# Side-chain swaps in a nanobody against a PaaI family thioesterase

A tryptophan, the largest of the amino acids, sits in one of this target's helices, with small alanines nearby and strands and loops around it. The target is a PaaI family thioesterase from Actinomycetaceae, possibly a single domain of the full protein, and the binder is a 126-residue nanobody.

Target: MAEEDNGPDRAEHAEAMQTSALPPEEEPRSVANALAQKLGIAAVWVSPEKAVFTMPVRGNTQVVGFLHGGATAALCENAASAAANAHAWKQGKVAVGTDISVSHLRPTSKGSVTATAEASLLGRRRTVHKVAVHDERGRLIATALVSNMIVEATY

Starting nanobody: QVQLVESGGGPVEAGGSLRLSCAASGRGFSNYDIAWFRQAPGKEREFLSVLSWQYGFTSIADSVKGRFTMSRDPAKITVYLQMNGLKPEDTAVYYCAAREIRLISPGKVRVTYVDWGQGTQVTVSS

Modelled complex:
Amino acid sequence: MAEEDNGPDRAEHAEAMQTSALPPEEEPRSVANALAQKLGIAAVWVSPEKAVFTMPVRGNTQVVGFLHGGATAALCENAASAAANAHAWKQGKVAVGTDISVSHLRPTSKGSVTATAEASLLGRRRTVHKVAVHDERGRLIATALVSNMIVEATY
Amino acid sequence: QVQLVESGGGPVEAGGSLRLSCAASGRGFSNYDIAWFRQAPGKEREFLSVLSWQYGFTSIADSVKGRFTMSRDPAKITVYLQMNGLKPEDTAVYYCAAREIRLISPGKVRVTYVDWGQGTQVTVSS
């Protein structure tokens, strides 16, 4: 019934090393949830301690052509939620967002923005991440504080 | 609806290894987690592991941690369960299942296994 032998040689080459506590840097990947897809949000890096996500300004603007603050908030939530879930999955649990506070510091009208979420707390029952959002010129355009609760799933 | 097909089961001697495959298809498969369960004769179904398709995170049940691991092949839309150091008590039908997570209310999440494969038999001889 077994179709292929998955002996040590193949497993070793496919999995290379047992050392990665953080995913390797890769090309930005589309994020599966529907809101992230509508906004063009992409993941660059995800770990419990840090997540890096990008989003285009085009298609996410308010009426006068600047990046919509709500889109920036969605970007921050996505980055922090991914990091929180990376933490929760190590415990066999899931993370659910509880709070987000965003301060919008500078407008931007073109290119892409990058959110960097960094952990302030990786606890058993909750996480807190600080998020900084920069434009392509490296200017800080927003900051956020995002909290998640770590919960058992019910059936 | 996600369609799941397991393969790779069969007889194996104690101490041996097997790799089970779960091929997924259907619309929206990337929105689900893929889990492995097993059911030995006369016992209830036991959770073994789950993989987040979106991010590749895995979680492994304590009972098999260190012996079983999960991985995926995005090109083949397939998840794997690598089982090493097999024991007679690992004899069971192994199932993969699609897991959906829904927020029910603030702070409360429900997990539902919405689709199941037919199962593949693993038999570990002494």

All structures here are predicted, and every verdict on binding is computed from them, not measured. Residues are numbered sequentially along each chain, not by an antibody scheme. Each trial makes one or more swaps in the baseline, the best design so far, and is compared with it. The first baseline is the starting nanobody, which has no reliably modelled position on the target.

## Trial 1: Tyr55His

Tyr55His, in the binder's CDR2, scores below the baseline. Histidine offers a smaller, more polar ring than tyrosine, but neither design docks convincingly, so no contact can explain the drop. Tyr55 stays.

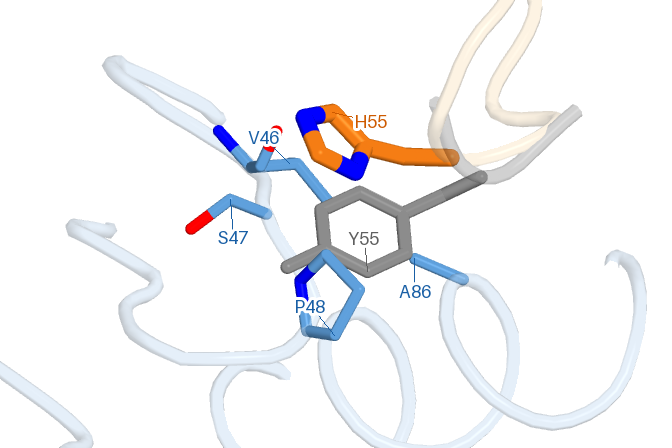
Tyr55His near the target's Val46, Ser47, Pro48 and Ala86, with the old binder overlaid on the new pose; in close-ups the old side chain is gray, the new one orange and the target blue. These views use one predicted model apiece and draw its polar contacts as dashes; some don't hold up in repeat predictions, and the text doesn't count them.

## Trial 2: Tyr113His

In CDR3, Tyr113His underperforms in silico. The binder's placement is uncertain both before and after, which leaves the cause unknown. The tyrosine is kept.

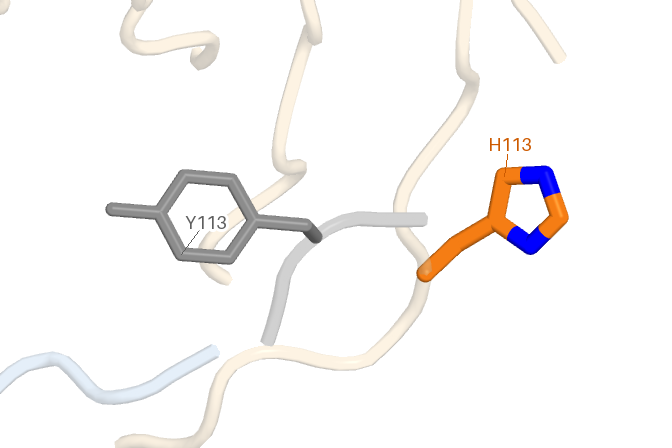
Tyr113His, with the old binder overlaid on the new pose and no target residue near enough to draw.

## Trial 3: Phe57Asp

Phe57Asp is expected to hurt. It trades a hydrophobic CDR2 ring for a short, charged side chain, though again there is no trustworthy complex in which to read the effect. The starting sequence remains the baseline.

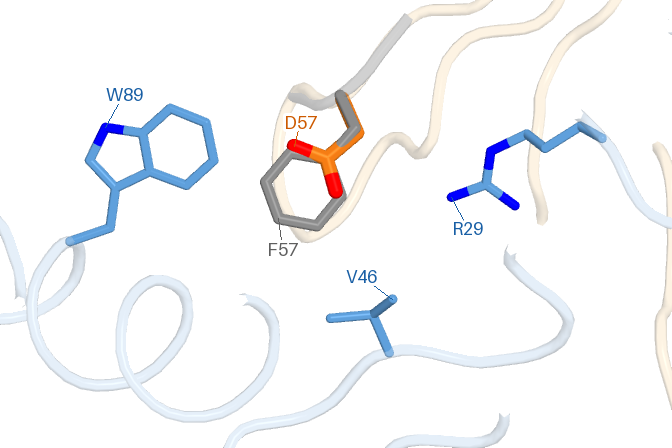
Phe57Asp near the target's Arg29, Val46 and Trp89, with the old binder overlaid on the new pose.

## Trial 4: Ser52Asn

Ser52Asn, also in CDR2, outperforms the baseline in silico by a wide margin. Where the serine version has no settled pose, this one docks with Asn52 against the target's helical tryptophan, Trp89. An amide reaches farther than a serine hydroxyl, and its flat shape may suit the indole ring. One contact hardly explains so large a change, and the asparagine could also be steadying its own loop. This design becomes the baseline.

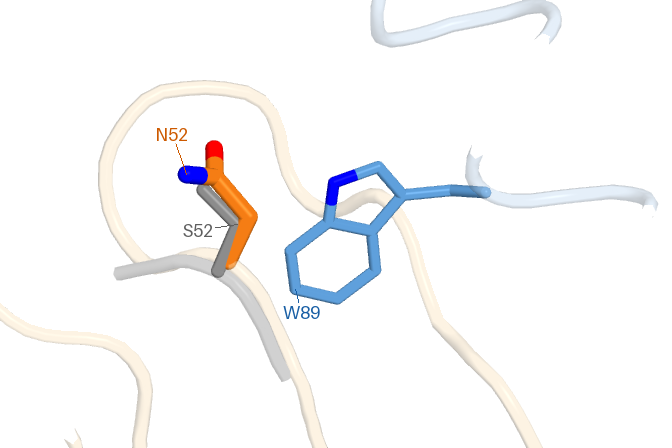
Ser52Asn beside the target's Trp89.

## Trial 5: Val111Leu

With Val111Leu in CDR3, the design scores far below the baseline. Val111 rests against the target's Ala153 and Thr154, near the end of the chain, whereas the leucine variant cannot be placed with confidence. Both residues are hydrophobic, so the likely issue is shape: leucine is longer and branches farther from the backbone. Valine is retained.

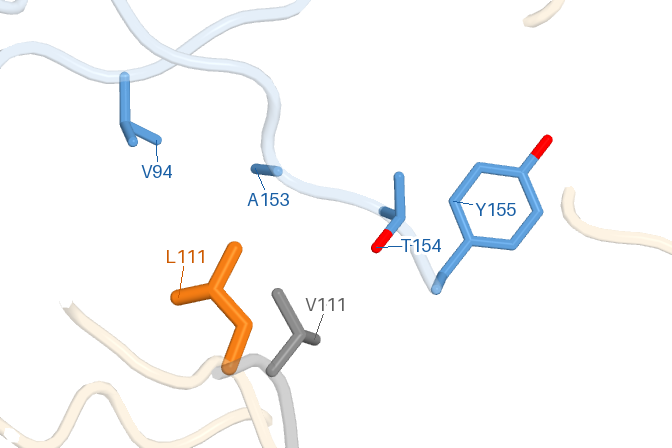
Val111Leu overlaid on the earlier pose, near the target's Val94, Ala153, Thr154 and Tyr155.

## Trial 6: Phe57Trp

Phe57Trp is far inferior by the score. In the baseline, the binder's Phe57 nestles between the target's strand residue Val46 and helix residues Asn85, Ala86 and Trp89. With tryptophan there, the pose becomes unreliable. A double ring may simply be too bulky for that space, and the swap is discarded.

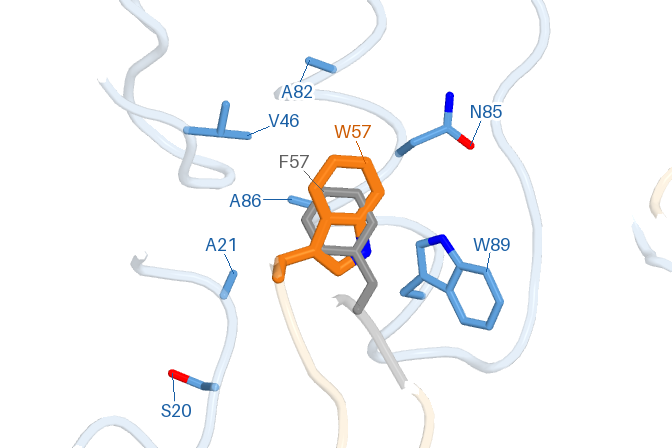
Phe57Trp among the target's Ser20, Ala21, Val46, Ala82, Asn85, Ala86 and Trp89.

## Trial 7: Asp33Asn

Asp33Asn, in CDR1, is expected to hurt badly. The binder's Asp33 lies against the target's Trp89, and the asparagine version has no dependable pose. The two side chains are nearly the same size, which points to charge or hydrogen-bonding pattern, although the contacts do not show why either would matter. Asp33 stays.

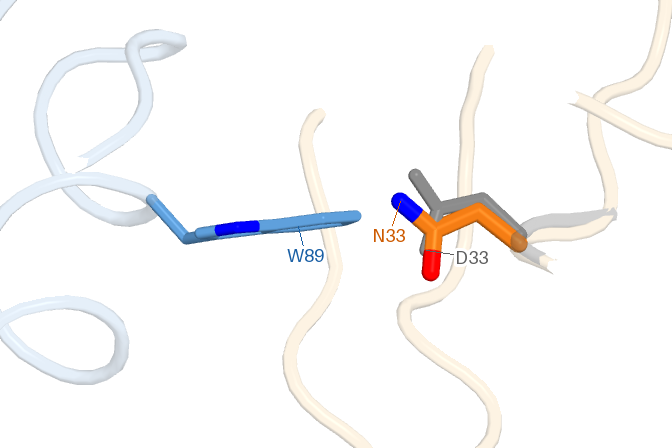
Asp33Asn overlaid on the earlier pose, next to the target's Trp89.

## Trial 8: Phe57Tyr

The Phe57Tyr variant underperforms sharply in silico. Phenylalanine's fit against the target's Val46, Asn85, Ala86 and Trp89 gives way to an uncertain pose, though the only addition is a hydroxyl. That group needs both room and a hydrogen-bonding partner, and this largely nonpolar recess may lack either. The baseline is unchanged.

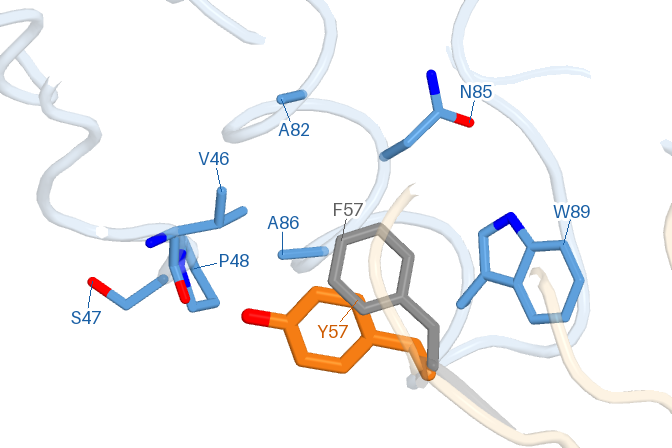
Phe57Tyr overlaid on the earlier pose, among the target's Val46, Ser47, Pro48, Ala82, Asn85, Ala86 and Trp89.

## Trial 9: Ser59Gln

Ser59Gln, in CDR2, scores far below the baseline. The binder's Ser59 forms a hydrogen bond to the backbone of the target's Trp89, while the glutamine variant finds no convincing pose. Glutamine can also form hydrogen bonds, but its longer chain probably overshoots a partner within serine's reach. Serine remains.

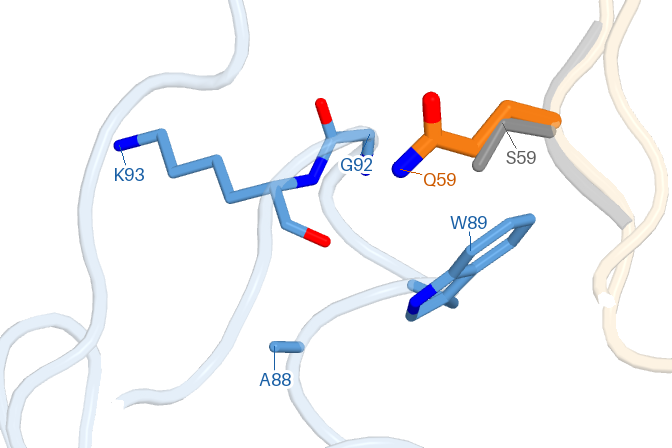
Ser59Gln overlaid on the earlier pose, near the target's Ala88, Trp89, Gly92 and Lys93.

## Trial 10: Asn52Ile

By the score, Asn52Ile is much inferior. Asn52 touches the target's Trp89, but with isoleucine the complex is no longer modelled with confidence. Since serine also fares poorly here, the position seems to want asparagine's particular combination of reach, flatness and polarity. An aromatic neighbor does not always call for a hydrophobic partner, and Asn52 is kept.

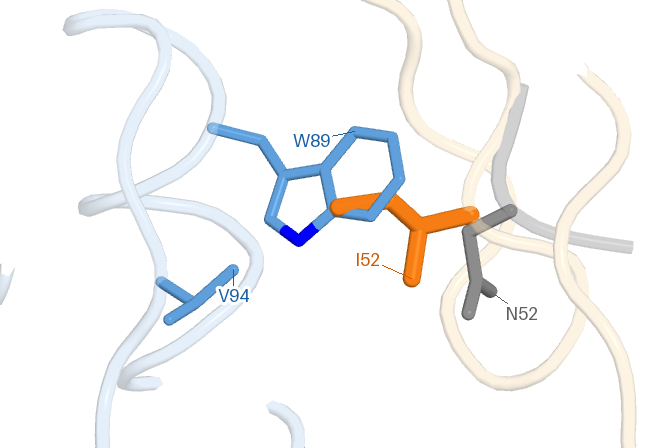
Asn52Ile overlaid on the earlier pose, near the target's Trp89 and Val94.

## Trial 11: Asn31Leu/Leu103Tyr

Asn31Leu/Leu103Tyr, pairing a CDR1 swap with a CDR3 swap, outperforms the baseline in silico. Each position keeps its partner on the target: binder residue 31 meets the loop residue Ala32, and binder residue 103 meets the strand residue Val96. The pose shifts, and the binder's Gln54 gains a backbone hydrogen bond to the target's Arg29.

Leucine plausibly suits an alanine methyl group better than asparagine does, and tyrosine offers valine a broad ring. Because the swaps arrive together, neither can be given the credit. Both enter the baseline.

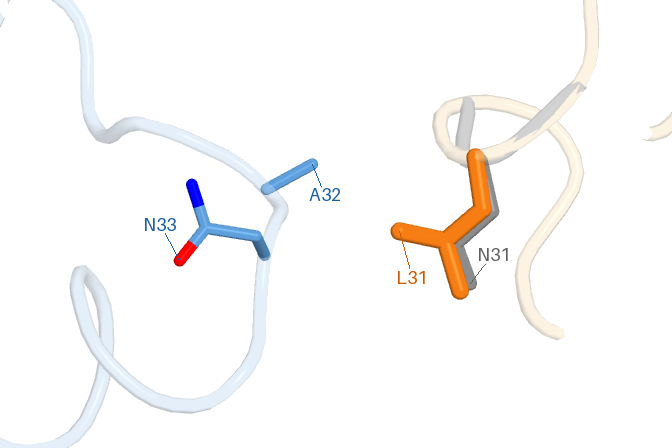
Asn31Leu beside the target's Ala32 and Asn33, with the old binder overlaid on the new pose.

## Trial 12: Phe57Glu

Phe57Glu is expected to hurt substantially. The ring's contacts with the target's Val46, Asn85, Ala86 and Trp89 are replaced by no well-defined pose at all. Burying a carboxylate there would probably be costly. Taken with aspartate, tryptophan and tyrosine, the result suggests a space suited to a nonpolar ring of phenylalanine's size, and Phe57 stays.

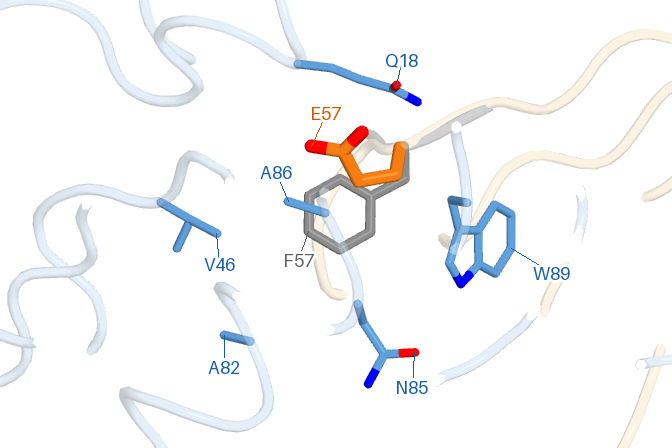
Phe57Glu overlaid on the earlier pose, among the target's Gln18, Val46, Ala82, Asn85, Ala86 and Trp89.

## Trial 13: Arg99Ile

In CDR3, Arg99Ile scores above the baseline. Arg99 lies against the target's Trp89, whereas Ile99 meets the target's terminal Tyr155 in a shifted pose. The binder's Val50 and Ile101 also gain contact with Tyr155, and Ile101 reaches the target's Val94. In exchange, the binder's Val111 loses touch with the target's Ala153.

Replacing a long, charged side chain with a compact hydrophobic one seems to let a nonpolar cluster gather around the tyrosine. The swap is carried forward.

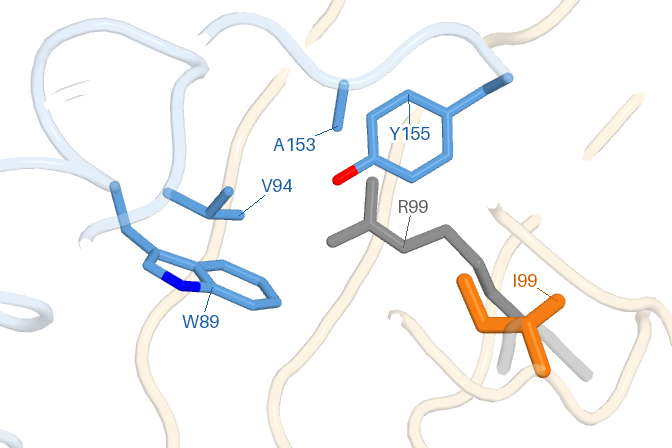
Arg99Ile near the target's Trp89, Val94, Ala153 and Tyr155.

## Trial 14: Tyr55Phe

Tyr55Phe scores about level with the baseline. The binder's Tyr55 sits against the target's Val46, Phe53 and Ala82. Phenylalanine keeps these partners and adds the target's Ala43 as the pose shifts, with no clear benefit. The six-membered ring, rather than the hydroxyl, appears to do the work, which also fits the poorer showing of the more polar histidine. The baseline keeps Tyr55.

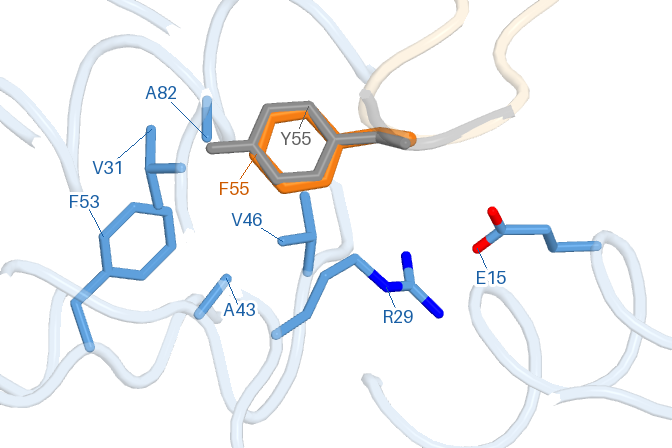
Tyr55Phe among the target's Glu15, Arg29, Val31, Ala43, Val46, Phe53 and Ala82.

## Trial 15: Ser59Ala

Ser59Ala underperforms heavily in silico. Alanine lacks the hydroxyl that bonds to the backbone of the target's Trp89, and the variant's placement becomes doubtful. With glutamine also faring badly, the position seems to need a side chain that is both short and able to form a hydrogen bond. Ser59 is retained.

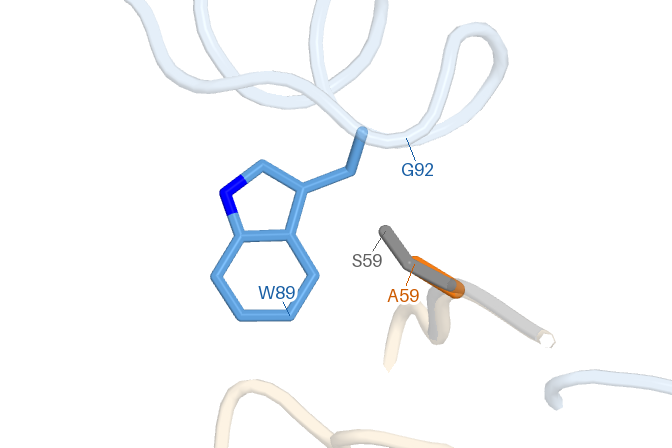
Ser59Ala overlaid on the earlier pose, near the target's Trp89 and Gly92.

## The resulting design

The best design overall comes from trial 13 and carries Asn31Leu/Ser52Asn/Arg99Ile/Leu103Tyr. It scores far above the starting nanobody, though its predicted interface is only moderately confident.

Final nanobody: QVQLVESGGGPVEAGGSLRLSCAASGRGFSLYDIAWFRQAPGKEREFLSVLNWQYGFTSIADSVKGRFTMSRDPAKITVYLQMNGLKPEDTAVYYCAAIEIRYISPGKVRVTYVDWGQGTQVTVSS

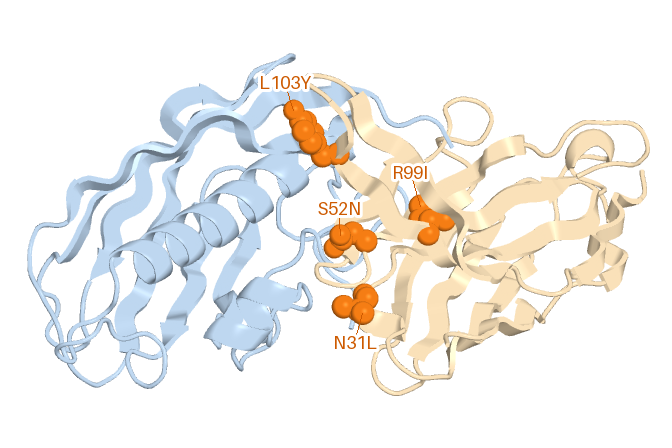
The final complex, with the target in pale blue, the binder in pale orange and the side chains that differ from the start as orange spheres.

## What this target wants from a binder

The predictions favor a close fit around the target's Trp89, made from both polar and nonpolar side chains. On the binder, that means aspartate at 33, asparagine at 52, phenylalanine at 57 and serine at 59, whose hydroxyl reaches the target backbone. Next to these, position 55 takes tyrosine or phenylalanine against the target's Val46, Phe53 and Ala82.

They also favor hydrophobic cover for the target's Tyr155, supplied by the binder's Val50, Ile99, Ile101 and Val111 and by framework residues Phe37 and Phe47. Of these, only positions 99 and 111 are tested. The binder's Leu31 and Tyr103, supported only as a pair, meet the target's Ala32 and Val96. The binder's Gln54 forms hydrogen bonds along the target loop from Arg29 to Ala32, while its Arg72 lies near the like-charged Arg29, a possible liability that no trial probes.

The predictions disfavor charge, extra bulk or a hydroxyl at binder position 57, lengthening the side chain at 59 or removing its hydroxyl, serine or isoleucine at 52, and arginine at 99. Histidine at 55 or 113 also scores lower, though only in designs without a reliable pose. Even swaps that look conservative, such as Asp33Asn and Val111Leu, are expected to cost a great deal on this surface.